# Mutating an antibody Fv against a 4Fe-4S ferredoxin-type protein

The target is a 4Fe-4S ferredoxin-type domain-containing protein from Eubacteriales.

Target sequence: MKNDFRGNCVYCGHCQPCPSEIDIATVNKYMDIARLTPEHVPPSIKSHYQNLLHRGDECIGCRSCEKRCPFGVPVIENMAEASRVFGMGGNKASAE

Starting Fv, with heavy (HC) and light (LC) chains each numbered sequentially: VH: QVQLQQPGAELVKPGASVKLSCKASGYTLDFIHIHWVKQRPGRGLEWIGRIQTFSDYRAYNEKFKSKATLTVDKPSSTAYMALSSLTSADSAVYYCARTWDITEPGIAYWGQGTTLTVSS VL: QAVVTQESALTTSPGETVTLTCRSSTGALTEDDNVNWVQEKPDHLFTGLIGGTSDRIPGVPARFSGSLIGDKAALTITGGQTEDEAIYFCALEGGNYMVFGGGTKLTVL

The predicted pose of the binder on its target:
Amino acid sequence: MKNDFRGNCVYCGHCQPCPSEIDIATVNKYMDIARLTPEHVPPSIKSHYQNLLHRGDECIGCRSCEKRCPFGVPVIENMAEASRVFGMGGNKASAE
Amino acid sequence: QVQLQQPGAELVKPGASVKLSCKASGYTLDFIHIHWVKQRPGRGLEWIGRIQTFSDYRAYNEKFKSKATLTVDKPSSTAYMALSSLTSADSAVYYCARTWDITEPGIAYWGQGTTLTVSS
Amino acid sequence: QAVVTQESALTTSPGETVTLTCRSSTGALTEDDNVNWVQEKPDHLFTGLIGGTSDRIPGVPARFSGSLIGDKAALTITGGQTEDEAIYFCALEGGNYMVFGGGTKLTVL
């Protein structure tokens, strides 16, 4: 396991606002959990992600969050990875 | 190096549908956004929508939600925009454009555009 | 929906600095907003310049910079060149929208 903590989210919320209204800290938290067991992502975490109002695939890549983050978190990459790992989810109000 | 190839022209009749293609050259359509833009003389540029190549997520300008459908075919590295129920108001140049990658903001590379003419 | 407004035309000379502006009808543009800049040269040749208001797209010459000036977004060309003669569009981008301005025709004499 790599022990370089640069680029790690501390869930502080200073990255907001997001133009897609993504709860970035929560998505990052779910990704941190998924990375602990990549061959077996807990179904409960996948379900929690899929129930978010705005999910990682809604990221427009504007980098506003990364400019605000003092810890160098690669938020855009995390949003893309979340969409790959957790999928788009079930019924949603967002564009499809 | 980074090319988006679009057909130069399409001629279609009113009421028909058309599927405009946008082929990536020399790379796969992974981890980018593809935008579609309409240009008419005197009307400027109108954003139609975007599609994410890694999730099939699509966002549309409200004006075009019943007109346009965006898709990506990853094996052929081709993005498509289908336009339905064509009228003369749909005659325009249509561009596909892409981001550099998902981590770089901005609409980096544009196709040459397809001139769509809707005429009896 | 927002109306995005740009100067219709500007003239500059080689070596001079010129600033193009982009204004939204919905209010002041701030660091929470995201503005793209795109160059159109003759025969529909479009090239992206700036994204996220100030981020230069890789490969774009350093003379192009994006910023906020007052309540507007701005594209500054420092030391303009004759090949910079083009139409420049700004676009205000949000989560599910993008609105282009009318474009500024820059003439380089």

All structures here are predicted, and every binding outcome is computed from them rather than measured.

## 1. HC S55K

HC S55K gives a large predicted loss against the starting design, which remains the baseline. The serine, in CDR-H2, only grazes target D57, S83 and M88. Lysine could in principle pair with D57, but the variant cannot be placed reliably on the target. The long side chain may simply lack room.

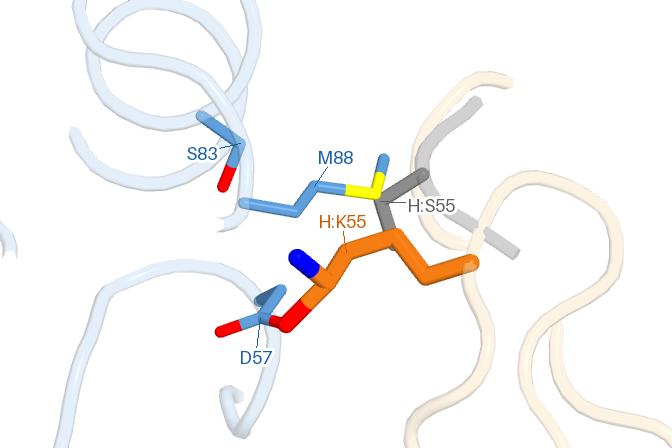
HC S55K near target D57, S83 and M88, with the old side chain in gray, the new one in orange and target residues in blue. Here and below, any dashes link polar atoms that lie close in one sampled model; some don't hold up in repeat predictions, and the text doesn't count them.

## 2. LC G95Y

LC G95Y is predicted to destabilize the complex and is dropped. This CDR-L3 glycine lies lightly against target P19, S20 and I60, while tyrosine packs against target S20, H54 and E58. Nearby, LC N34 picks up target I60 but loses its hydrogen bond to target S64. The ring seems to make its contacts at the cost of shifting the light chain's fit.

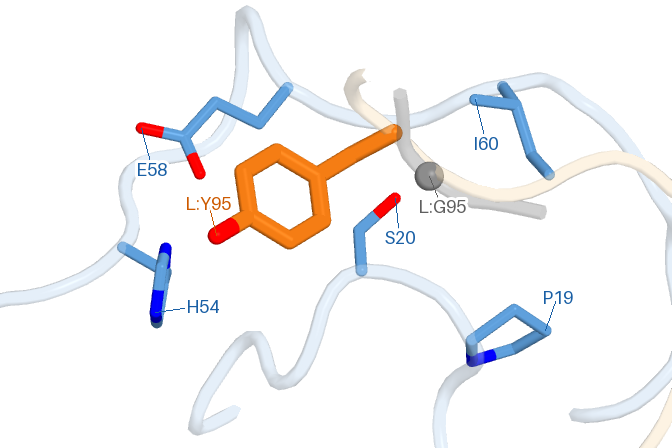
LC G95Y with target P19, S20, H54, E58 and I60.

## 3. LC D32Q and LC D55G

Together, LC D32Q and LC D55G bring a large predicted loss. In the baseline, LC D32 in CDR-L1 rests on target P17 and forms a salt bridge with target R68, while LC D55 in CDR-L2 pairs with target R63 and K67. The variant has no dependable binding mode, probably because two acids facing this basic patch are gone. Their separate effects are unknown, and both aspartates stay.

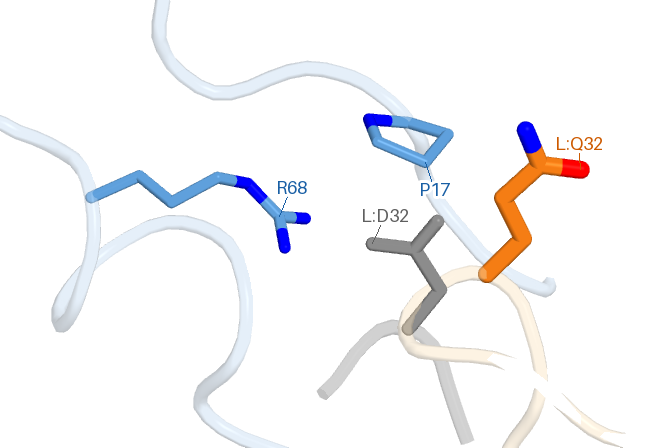
LC D32Q beside target P17 and R68.

## 4. HC D56G

HC D56G is a predicted gain and becomes the baseline. Neither residue does much directly: the CDR-H2 aspartate skims target M88 and E96, and the glycine skims target N91 and S94. The main changes are among its neighbors. HC S55 gains a hydrogen bond to target D57, HC F31 meets target A80, and HC F54 meets target R84. Meanwhile HC Q52 gives up its packing against target D57 and its hydrogen bonds to the target backbone at D57 and C59.

Glycine may let the loop settle differently, and removing a negative charge near target E96 may also help.

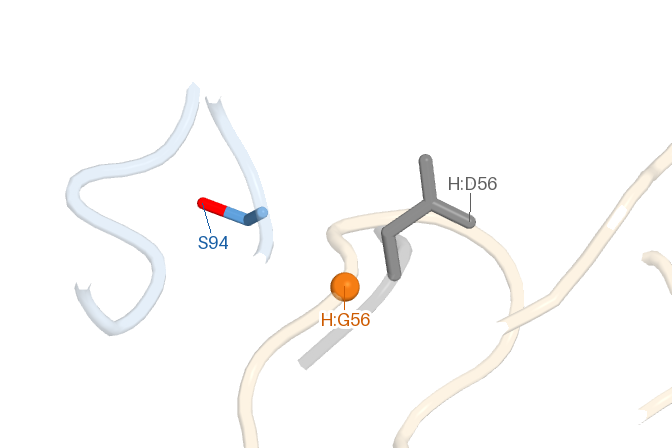
HC D56G with target S94.

## 5. HC Q52E and LC E31D

Combining HC Q52E with LC E31D is predicted to destabilize the complex severely, so neither is kept. Both original residues make only faint contact, HC Q52 with target D57 and LC E31 with target S64 and R68. The variant's placement is too uncertain to read contacts from. Repulsion between the new glutamate and target D57 is plausible, but the two mutations cannot be separated.

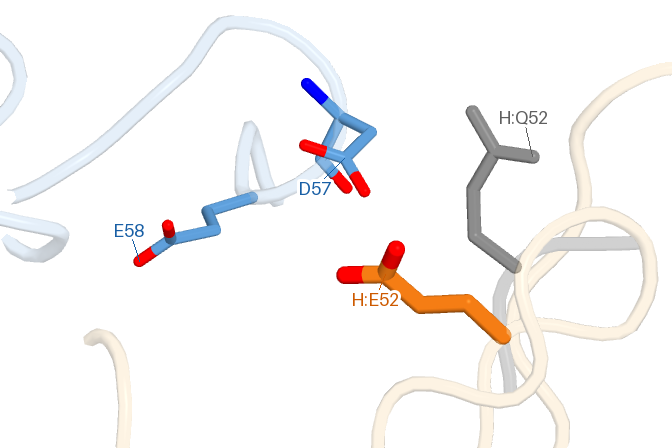
HC Q52E next to target D57 and E58.

## 6. HC S55R

A large predicted loss follows from HC S55R. The baseline serine now both packs against target D57 and hydrogen-bonds to it. Arginine keeps neither interaction and lies against target M88 instead. As with lysine, a nearby acid is not enough to make a long basic side chain fit, and serine stays.

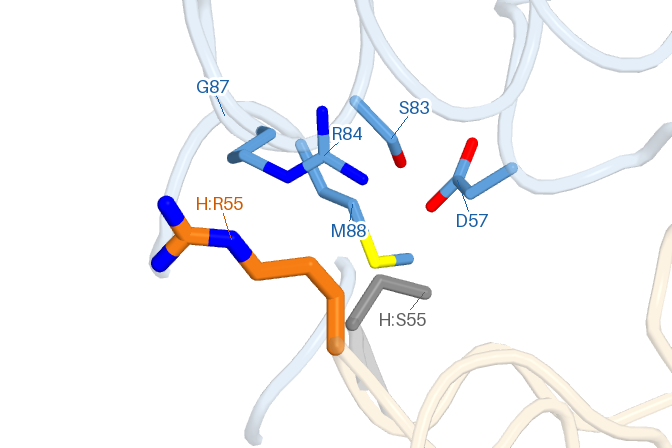
HC S55R among target D57, S83, R84, G87 and M88.

## 7. HC S55I

HC S55I is a predicted loss, though a milder one than arginine, and is set aside. Isoleucine touches target D57 and M88 but has no hydroxyl for the hydrogen bond, and HC F31 loses contact with target A80. Taken together, the three substitutions suggest that this position needs a small polar side chain.

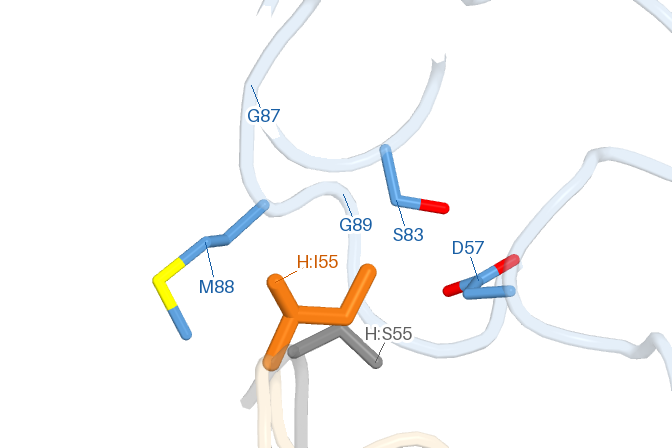
HC S55I among target D57, S83, G87, M88 and G89.

## 8. LC G52T

LC G52T is predicted to destabilize the complex, leaving the baseline unchanged. The backbone of this CDR-L2 glycine hydrogen-bonds to target K67, and threonine trades that bond for packing against target C62. In addition, LC D32 comes away from target P17 and LC N34 loses its hydrogen bond to target S64. A branched side chain here appears to disturb the seating of neighboring CDR-L1.

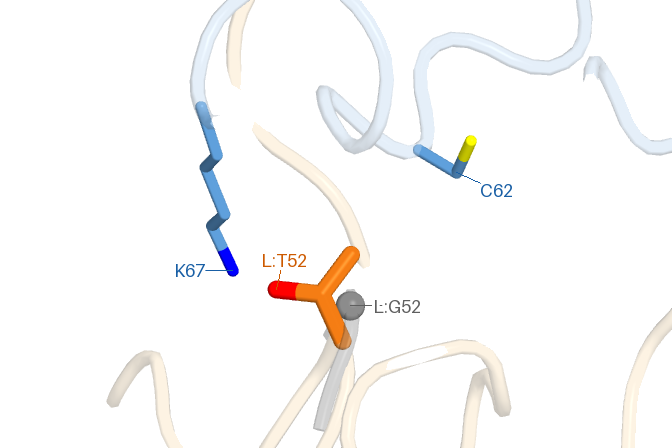
LC G52T with target C62 and K67.

## 9. LC N34Y

With LC N34Y the predicted loss is large, and the mutation is discarded. The CDR-L1 asparagine sits against target C62 and hydrogen-bonds to target S64. No trustworthy arrangement of the complex emerges with tyrosine, whose ring is probably too bulky for the space the amide occupies.

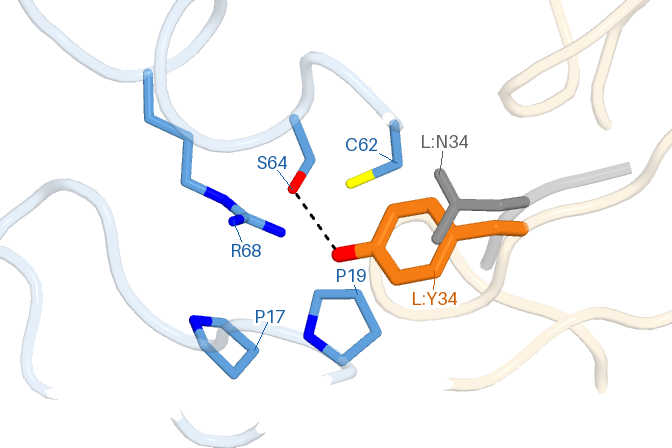
LC N34Y with target P17, P19, C62, S64 and R68.

## 10. HC R50L and LC G52D

The pair HC R50L and LC G52D produces a large predicted loss and is not carried forward. In the baseline, HC R50 hydrogen-bonds to the backbone of target E58, and the backbone of LC G52 bonds to target K67. The variant cannot be positioned with confidence. Leucine cannot make arginine's hydrogen bond, and aspartate adds a side chain where threonine is already unfavorable, so either or both could be responsible.

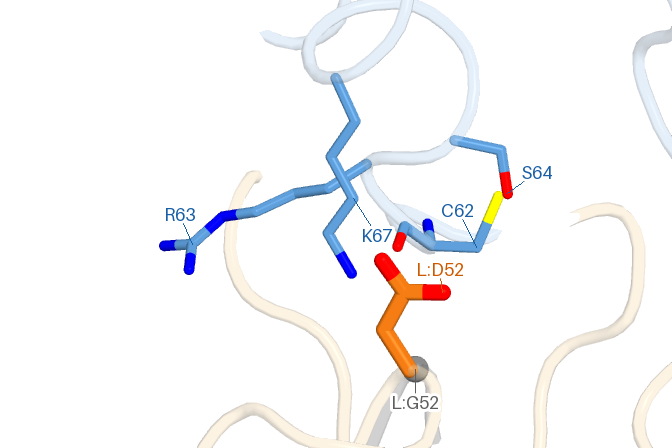
LC G52D, with the variant laid onto the earlier design's pose, near target C62, R63, S64 and K67.

## 11. HC R58L

HC R58L leaves predicted binding about the same, so the baseline keeps arginine. A backbone hydrogen bond from this CDR-H2 position to target N91 gives way to glancing contact with target S94 and A95. HC R50 also loses its bond to target E58, while HC F54 gains packing against target S83 and LC S54 gains a hydrogen bond to target K67. These exchanges may roughly cancel.

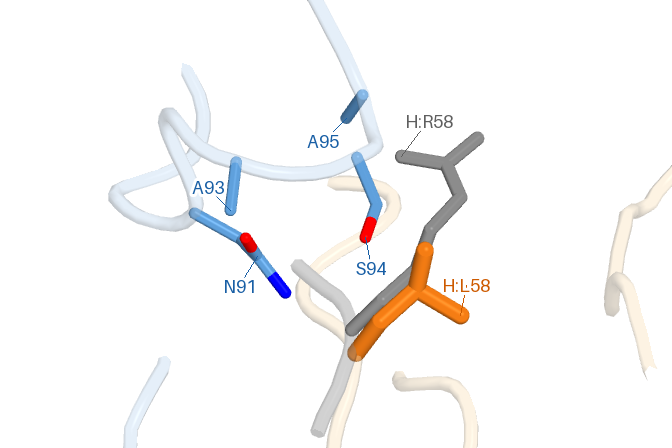
HC R58L alongside target N91, A93, S94 and A95.

## 12. LC N34D

LC N34D is predicted to destabilize the complex greatly, and asparagine is retained. The variant has no reliable bound structure, so the fate of the contacts with target C62 and S64 is unknown. Aspartate is almost the same size as asparagine, which points to chemistry as the cause. It lacks the amide's hydrogen-bond donor and adds negative charge to an already acidic loop.

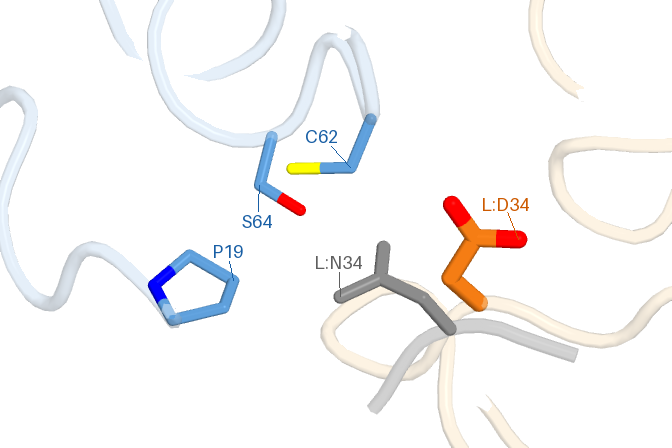
LC N34D with target P19, C62 and S64.

## 13. HC F54L

HC F54L yields a predicted gain and joins HC D56G in the baseline. The CDR-H2 phenylalanine lies against target R84 and M88, and leucine keeps both while adding target S83. In CDR-H1, HC D30 forms a salt bridge with target R84, and HC F31 exchanges contact with target R84 for target D57. The smaller hydrophobic side chain may fit this helix more closely.

The gain comes even though CDR-H3 loses two links to target R63, the backbone hydrogen bond from HC T103 and the salt bridge from HC E104.

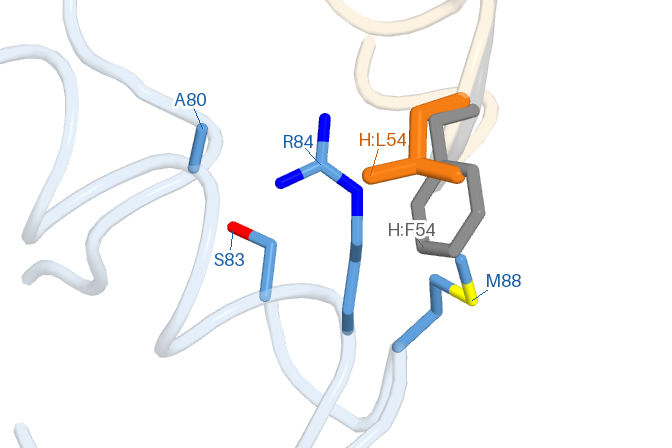
HC F54L with target A80, S83, R84 and M88.

## 14. HC Y57W and HC T99P

HC Y57W and HC T99P together are predicted to stabilize the complex, and both enter the baseline. Like the tyrosine it replaces in CDR-H2, tryptophan covers target D57 and E58, but it touches target S94 in place of N91. HC position 99, in CDR-H3, has no consistent target contact as either threonine or proline.

HC T103 and HC E104 recover their links to target R63. In return, HC H33 leaves target I60, and the backbone hydrogen bonds from HC R58 to target N91 and from LC G52 to target K67 disappear. The broader ring may pack better, or proline may hold CDR-H3 in a useful shape, but neither mutation can be credited alone.

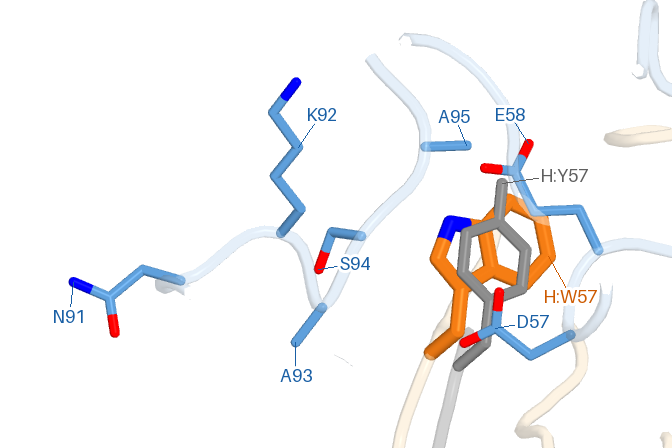
HC Y57W with target D57, E58 and the stretch from N91 to A95.

## 15. HC Q52N

HC Q52N is predicted to be roughly neutral and is not adopted. Glutamine rests against target D57, whereas the shorter asparagine hydrogen-bonds to that residue's backbone. HC H33 gains a bond to the same backbone and HC F31 reaches target M79, but LC D55 loses its salt bridge with target R63. Either neutral amide seems acceptable here.

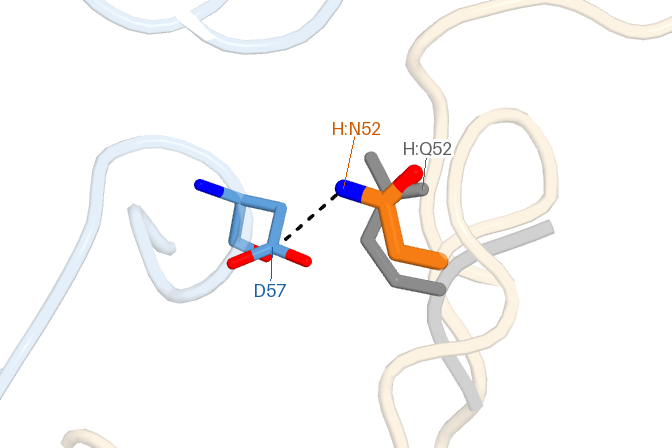
HC Q52N beside target D57.

## 16. HC W100L

Predicted binding is essentially unchanged by HC W100L, and tryptophan stays. Neither residue makes lasting contact with the target from this CDR-H3 position, which suggests that the interface does not depend on the large ring.

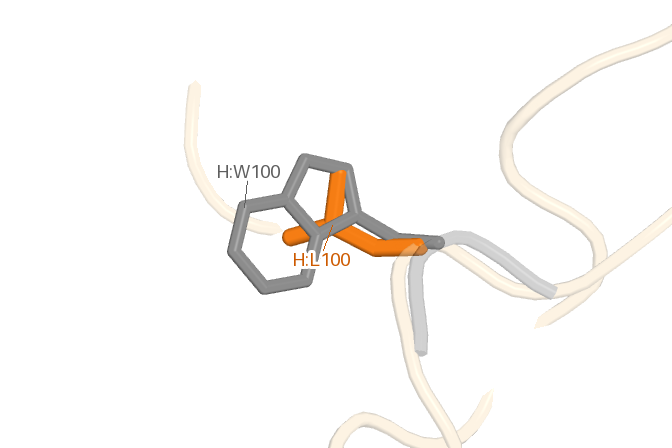
HC W100L, with no target residue close enough to be drawn.

## 17. HC I107L

HC I107L brings neither a predicted gain nor a loss, so the baseline stands. The mutation swaps similar hydrophobic side chains in CDR-H3, and neither engages the target consistently.

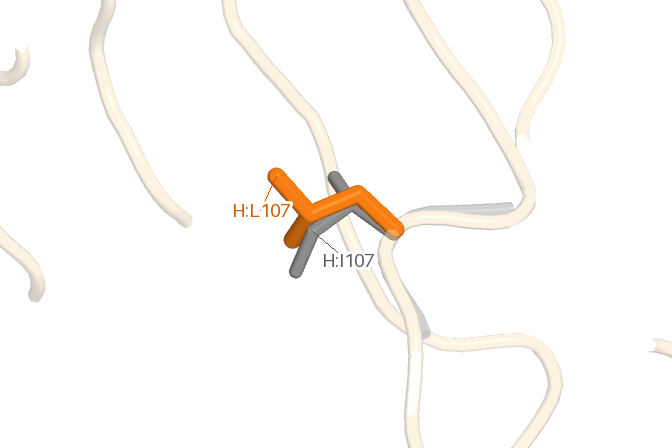
HC I107L, with no target residue near enough to show.

## The resulting design

The best design is variant 14, which carries HC F54L, D56G, Y57W and T99P with the original light chain. It shows a large predicted gain over the start, and its interface is modelled with confidence.

Final sequences: VH: QVQLQQPGAELVKPGASVKLSCKASGYTLDFIHIHWVKQRPGRGLEWIGRIQTLSGWRAYNEKFKSKATLTVDKPSSTAYMALSSLTSADSAVYYCARPWDITEPGIAYWGQGTTLTVSS VL: QAVVTQESALTTSPGETVTLTCRSSTGALTEDDNVNWVQEKPDHLFTGLIGGTSDRIPGVPARFSGSLIGDKAALTITGGQTEDEAIYFCALEGGNYMVFGGGTKLTVL

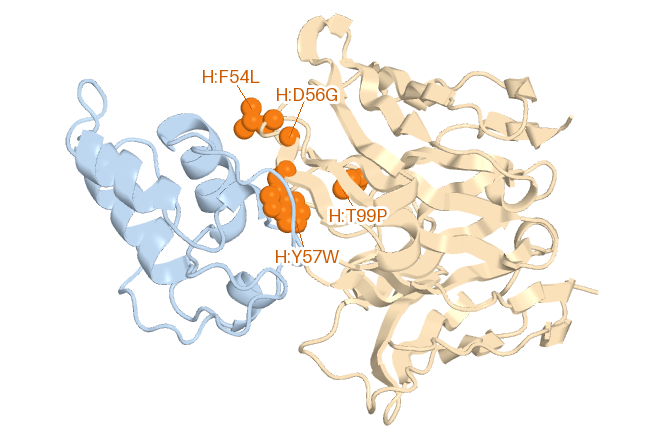
The whole final complex, with the target in pale blue, the binder in pale orange and the side chains that differ from the start as orange spheres.

## What the predictions favor against this target

The predictions favor acidic side chains opposite the target's basic residues. LC D32 pairs with target R68, LC D55 with target R63 and K67, HC E104 with target R63, and HC D30 with target R84. Around target C62 to S64 they favor a small neutral amide at LC N34, supported by packing from HC P105 and a backbone hydrogen bond from HC T103. LC E93 lies against target I60. Glycine is preferred to the replacements tried at LC G52 and at LC G95, whose backbone bonds to that of target P19 in the final design.

Around target D57, E58 and the helix bearing S83 and R84, the favored CDR-H2 has leucine at HC 54, a small hydroxyl side chain at HC 55, glycine at HC 56 and an aromatic ring at HC 57. Tryptophan in that last position is supported only in combination with HC P99. HC F31 adds packing, HC H33 and HC R50 hydrogen-bond to the target backbone, and HC 52 accepts glutamine or asparagine. Leucine at HC 58, 100 or 107 makes little predicted difference.

The predictions argue against long basic or branched hydrophobic side chains at HC 55, a ring or an acid at LC 34, added bulk at LC 52 or 95, and removing the acids at LC 32 and 55 together. An acid at HC 52 and the loss of HC R50 are also suspect, although each appears only alongside another mutation.